The starting design is a nanobody (VHH) against the ribosomal silencing factor RsfS from Epsilonproteobacteria.

Target sequence: MGIEKRAKRIKEVIEDKKGENVEIIDTSKGDYFVDRVIVGTSLSDRHTAALLDHLKEKLKPEGEEFLKVQEGEEWIVIDLGDILIHLMTDAYRQKYRIEDFLKELMSGKNE

Starting nanobody: QVQLVESGGGLVQPGRSLRLSCAASGYTVSDYLNAWYRQAPGKQRELVASILPGDITMYADSVKGRFTISRDNGKNTVYLQMNSLKPEDTAVYYCNVWPPRYWGQGTQVTVSS

This is the structural model for those sequences.
Amino acid sequence: MGIEKRAKRIKEVIEDKKGENVEIIDTSKGDYFVDRVIVGTSLSDRHTAALLDHLKEKLKPEGEEFLKVQEGEEWIVIDLGDILIHLMTDAYRQKYRIEDFLKELMSGKNE
Amino acid sequence: QVQLVESGGGLVQPGRSLRLSCAASGYTVSDYLNAWYRQAPGKQRELVASILPGDITMYADSVKGRFTISRDNGKNTVYLQMNSLKPEDTAVYYCNVWPPRYWGQGTQVTVSS
Repeated sequence: MGIEKRAKRIKEVIEDKKGENVEIIDTSKGDYFVDRVIVGTSLSDRHTAALLDHLKEKLKPEGEEFLKVQEGEEWIVIDLGDILIHLMTDAYRQKYRIEDFLKELMSGKNE
Repeated sequence: QVQLVESGGGLVQPGRSLRLSCAASGYTVSDYLNAWYRQAPGKQRELVASILPGDITMYADSVKGRFTISRDNGKNTVYLQMNSLKPEDTAVYYCNVWPPRYWGQGTQVTVSS
């Protein structure tokens, strides 16, 4: 399965478990850690953890390898090798604006 | 005012180590995304390592296993421990905070025999 289809599948899985505002960012043209970044909003710390469990349950049988999972209280980062997934509460998503960070990095603007 | 001051760069032989420091004022390093970037002559600036709230760390493939980003909250300082240095690591290294984005002035690292 190509990376675009894998990213769309991951978005669907997050949305199936009521993750909100799921965005896929193409980072393949920049000097970044991975080729795709997915950001999804959780409703709470517990929902963030539930989204992680749901992703493992659905994606591992489909062949995804969870190379590294780093769990904060309101922010979980999942490394699938060529895709990073950020699961964040709305408060953290608004505070850290990861999409803006990545879009600026991809555009070459470092102001 | 936010200020980021890098130090610890220098000229070293391949295989040796350096530790870069980024002393921050005007913000609390533990509450923000902190990162190290580097820029070699004639190349684009690249992200090397980042540390997020909750001590979540990420590294470029080219430095994994050799470089470690960390912070000391009591000194409000972010570090980059660079082990097993290679000539390819030669660059100006910049620390960075987000959000909003602020840059330090950079510190030169030169790895040469």

Residues are numbered sequentially along each chain, without an antibody numbering scheme. The nanobody's CDR2 lies on target strand residues Q70, W75, V77 and L84 and reaches loop residue F33, which framework L47 also touches. CDR3 rests on the target's helical residues Y96, D100, F101 and E104, and CDR1 hydrogen-bonds to Y96.

All structures and binding effects here come from calculation rather than experiment. Every substitution is in the binder, and each mutant is compared with its parent, the best design so far.

## Mutant 1

Binder M58 in CDR2 packs against target F33 and L84. R101 in CDR3 lies against target F101 and E111 and forms a salt bridge with E104. What does M58N/R101K do?

Result: The pair is predicted to be deleterious, so the parent stays. K101 keeps the salt bridge but loses the packing, and N58 no longer reaches target L84. Polar asparagine probably suits this hydrophobic patch poorly, though either substitution could be responsible.

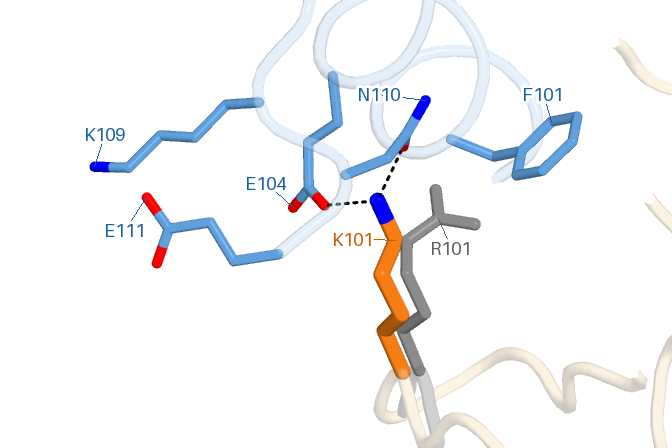
R101K beside target F101, E104 and E111, with the old side chain gray, the new one orange and target residues blue. Each close-up shows one of several predicted models, with close polar atoms joined by dashes; only those that persist from model to model count as bonds in the text.

## Mutant 2

Binder T57 in CDR2 makes a backbone hydrogen bond with target Q70. How does T57L fare?

Result: The substitution is predicted to be deleterious and is dropped. L57 only grazes Q70, and the hydrogen bond disappears. Leucine probably offers little to this polar stretch of strand.

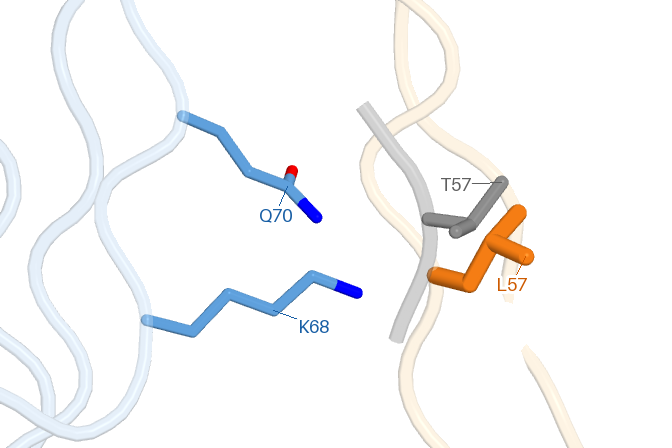
T57L with target K68 and Q70.

## Mutant 3

In CDR2, I56 packs against target Q70 and V77, while Y59 brushes target F33. What follows from I56A/Y59D?

Result: This mutant is predicted to be strongly deleterious and is discarded. No reliable binding arrangement emerges. Alanine may leave the strand surface uncovered, or aspartate may unsettle CDR2; the effects cannot be separated.

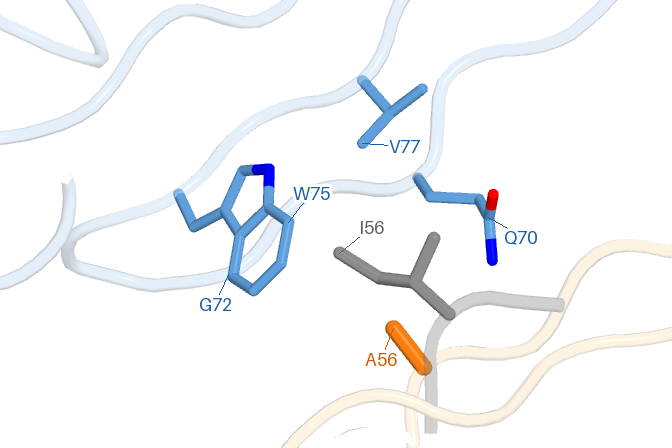
I56A near target Q70, W75 and V77.

## Mutant 4

Binder W98 in CDR3 lies against target D100, F101 and E104 and hydrogen-bonds to the backbone of Y96. What is the effect of W98R?

Result: Arginine is predicted to be strongly deleterious, leaving the parent in place. The model finds no dependable docking position. Despite the acidic target residues nearby, a flexible positive side chain apparently cannot replace the broad indole ring.

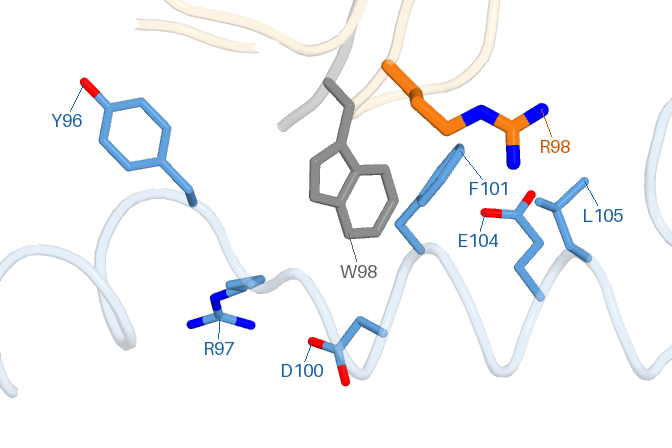
W98R amid target Y96, D100, F101 and E104.

## Mutant 5

What happens when the same tryptophan, resting on the target's helical residues, undergoes W98A?

Result: This too is predicted to be deleterious, and W98 stays. A98 scarcely reaches target F101, the nanobody shifts, and binder D31 loses its backbone hydrogen bond with target Y96. The large ring probably helps fix the binder's orientation.

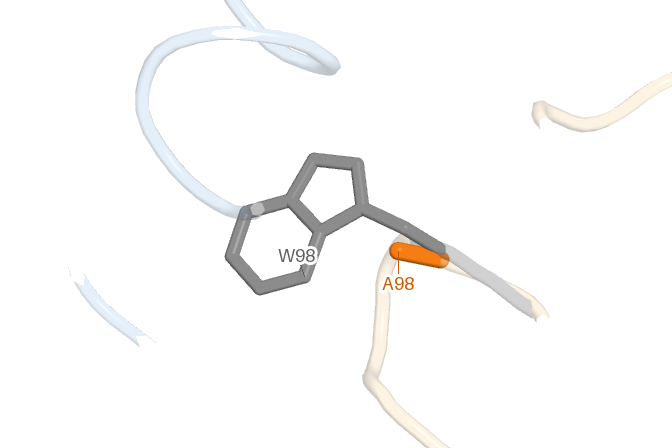
W98A with the old binder overlaid on the new pose and no target residue near enough to draw.

## Mutant 6

Binder T57 hydrogen-bonds to target Q70, and R101 contacts target F101, E104 and E111. How does T57D/R101K compare?

Result: The pair is predicted to be beneficial and becomes the parent. D57 forms a salt bridge with target K68. K101 keeps its bridge to target E104, hydrogen-bonds to the K109 backbone and touches N110. Binder W98 adds a hydrogen bond to the target R97 backbone. The new charge pair is a plausible cause, but neither substitution is tested alone.

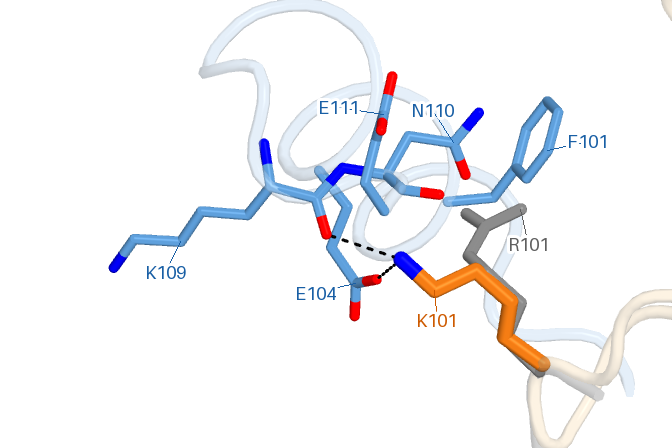
R101K with target F101, E104, K109, N110 and E111.

## Mutant 7

Binder D57 now pairs with target K68. What does D57Y do?

Result: Tyrosine is predicted to be deleterious, so aspartate remains. Y57 makes a backbone hydrogen bond with target Q70 but gives up the salt bridge. This supports the idea that negative charge is useful beside K68.

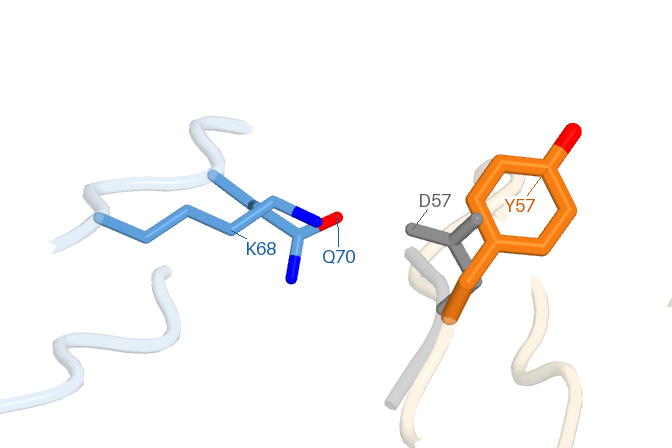
D57Y next to target K68 and Q70.

## Mutant 8

Binder I56 contacts target Q70 and V77, and P99 in CDR3 packs against target Y96. What comes of I56V/P99L?

Result: The combination is predicted to be strongly deleterious and is not kept. It yields no trustworthy model of the complex. Either reduced packing at 56 or a more flexible CDR3 could contribute.

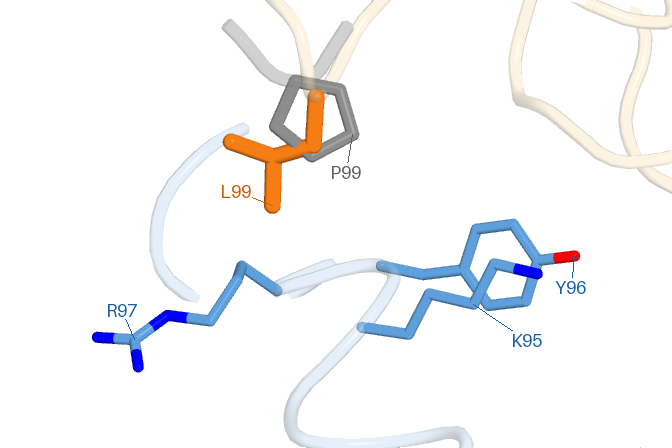
P99L near target K95, Y96 and R97.

## Mutant 9

How does P99L fare alone, replacing the proline that rests on target Y96?

Result: By itself it is predicted to be strongly deleterious, and P99 is retained. Again the binder has no reliable placement, so this substitution suffices to explain the previous outcome. Proline restricts the backbone and may hold CDR3 in a shape that presents neighboring W98.

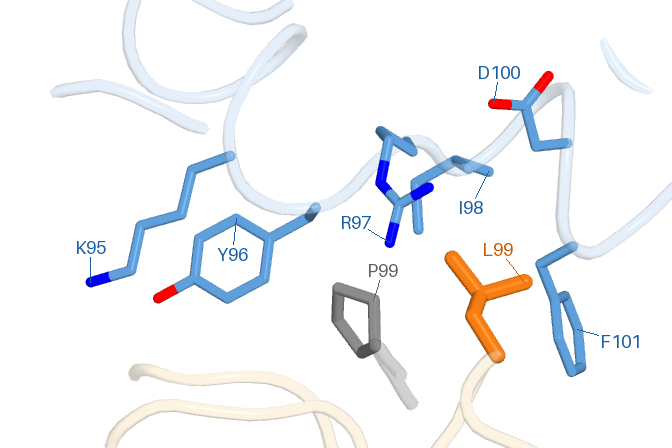
P99L overlaid on the parent's pose, near target Y96, R97 and F101.

## Mutant 10

Binder L33 in CDR1 only skims target I98. What is the effect of L33Y?

Result: The substitution is predicted to be beneficial and is carried forward. Y33 packs against target Y96, I98 and F101 and hydrogen-bonds to the Y96 backbone. Binder I56 also gains contact with target W75, while binder D31 and W98 lose their hydrogen bonds to this helical region. Tyrosine seems to more than compensate, filling hydrophobic space with its ring while offering a hydroxyl for bonding.

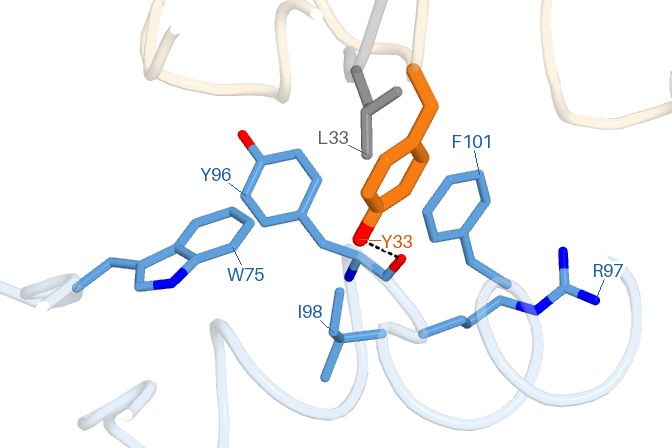
L33Y among target Y96, I98 and F101.

## Mutant 11

Binder Y33 now sits against target Y96, I98 and F101. What follows from Y33G?

Result: Glycine is predicted to be strongly deleterious, so Y33 stays. No convincing complex is modelled. Removing the side chain probably empties the space that tyrosine fills and leucine partly occupies, and may also loosen CDR1.

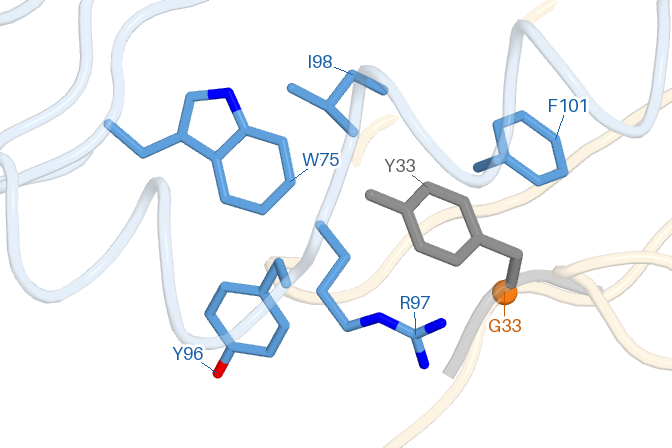
Y33G overlaid on the parent's pose, facing target Y96, I98 and F101.

## Mutant 12

Binder I56 packs against target Q70, W75 and V77. D57 has its salt bridge to target K68 and backbone hydrogen bonds with K68 and Q70, while P99 now just grazes target R97. What does I56V/D57R/P99S do?

Result: Together these are predicted to be strongly deleterious, and the parent stands. V56 loses target W75, R57 retains only slight contact with Q70, and S99 brushes E104. Placing positive charge beside K68 and removing the proline are both plausible causes.

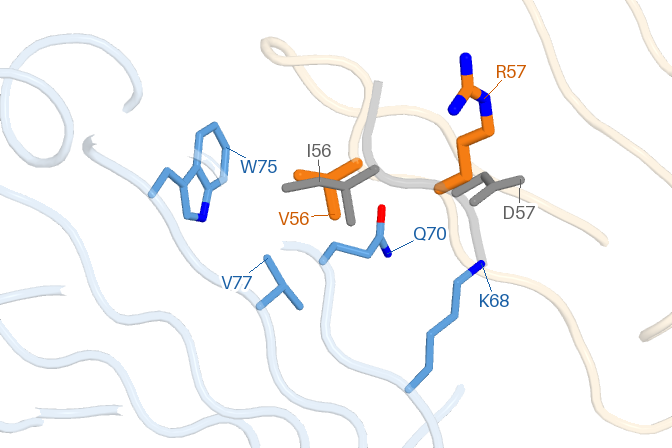
I56V and D57R with target K68, Q70, W75 and V77.

## Mutant 13

Binder M58 lies against target F33 and L84. How does M58L compare?

Result: Leucine is predicted to be beneficial, giving a new parent. L58 keeps the same partners. In the binder framework, A60 gains contact with target F33 and K64 forms a salt bridge with target D79, although R45 and W103 let go of target N110 and CDR2's I56 leaves Q70. Leucine is hydrophobic like methionine but less flexible, and may seat this side of the binder better.

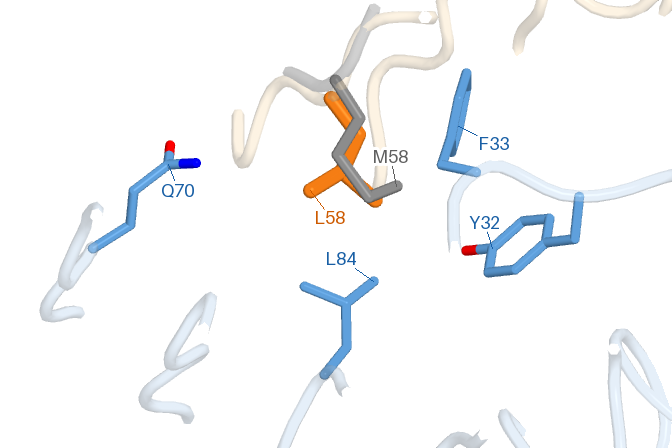
M58L with target Y32, F33, Q70 and L84.

## Mutant 14

Binder Y32 and N34 in CDR1 have no consistent target contact, while S50 in CDR2 touches target F33. What comes of Y32R/N34D/S50L?

Result: The trio is predicted to be beneficial and becomes the parent. L50 packs against target Y32, F33 and F101, whereas binder R32 and D34 still lack stable contacts. Binder D31 now packs against target Y96, and I56 regains Q70. Leucine filling an aromatic patch is the most visible explanation, but its contribution is not isolated.

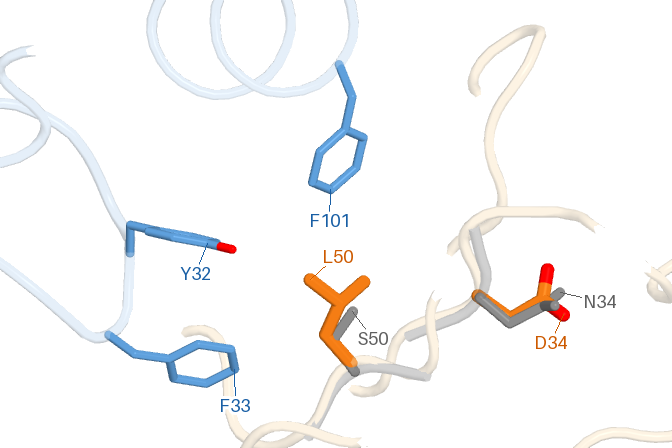
S50L and N34D with target Y32, F33 and F101.

## Mutant 15

Binder I56 spans target Q70, W75 and V77. What does I56V do on its own?

Result: The substitution is predicted to be neutral, and the parent keeps isoleucine. V56 holds Q70 and V77 but loses W75. That contact appears dispensable here, which suggests that the other substitutions drive the losses in earlier mutants containing I56V.

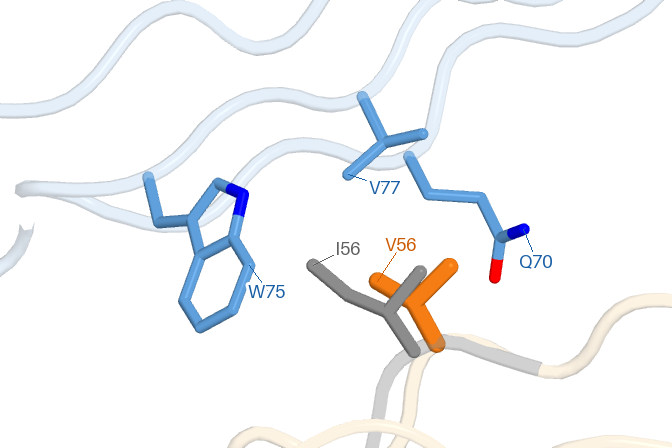
I56V against target Q70, W75 and V77.

## Mutant 16

Binder I56 has those same partners, Y59 lightly touches target F33, and W98 packs against target R97, D100, F101 and E104. How does I56V/Y59N/W98F fare?

Result: This mutant is predicted to be strongly deleterious and is set aside. V56 loses target W75, N59 still grazes F33, and F98 keeps its partners except R97. Since I56V alone is neutral, the smaller ring at 98 or the loss of Y59 probably matters, though the modest contact changes do not explain so large a drop.

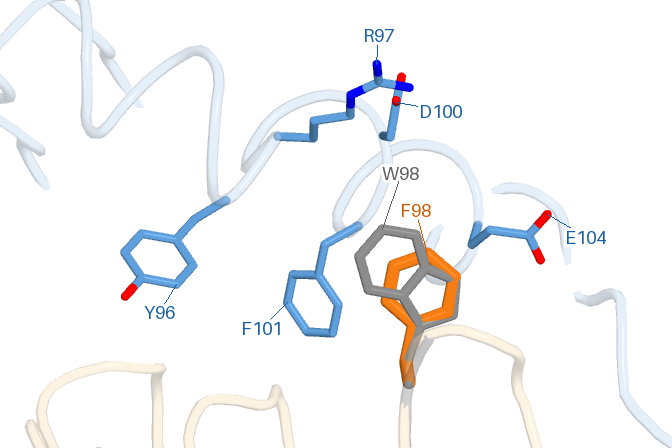
W98F with target R97, D100, F101 and E104.

## The final design

The best design overall is mutant 14, which carries Y32R/L33Y/N34D/S50L/T57D/M58L/R101K. It is predicted to bind far better than the starting design, with a confidently modelled interface.

Final nanobody: QVQLVESGGGLVQPGRSLRLSCAASGYTVSDRYDAWYRQAPGKQRELVALILPGDIDLYADSVKGRFTISRDNGKNTVYLQMNSLKPEDTAVYYCNVWPPKYWGQGTQVTVSS

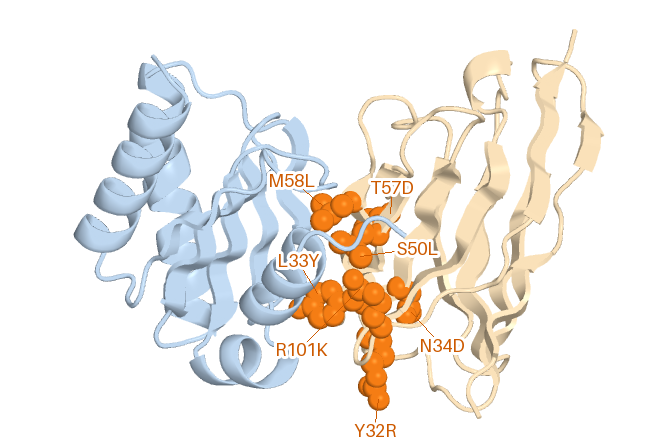
The final complex, with the target pale blue, the binder pale orange and side chains that differ from the start as orange spheres.

## What RsfS wants from a binder

The predictions favor large aromatic side chains against the target's helical region: tyrosine at binder 33 for target Y96, I98 and F101, and tryptophan at binder 98 for target R97, D100, F101 and E104. They also favor proline at binder 99, probably for loop shape.

Around target Y32, F33 and L84, the favored design places leucines at binder 47, 50 and 58. Binder L52 and P53 cover target W75, and either isoleucine or valine at binder 56 suits target Q70 and V77. Complementary charges border this packing: binder D57 with target K68, binder K64 with target D79, and binder D31 with target K95. Of these, only position 57 is probed directly.

The predictions argue against removing the ring at binder 33, replacing W98 or P99, and putting a bulky uncharged residue at 57. Arginine at 57, asparagine at 58, alanine at 56 and replacements of Y59 also look unfavorable, though each appears only alongside other substitutions.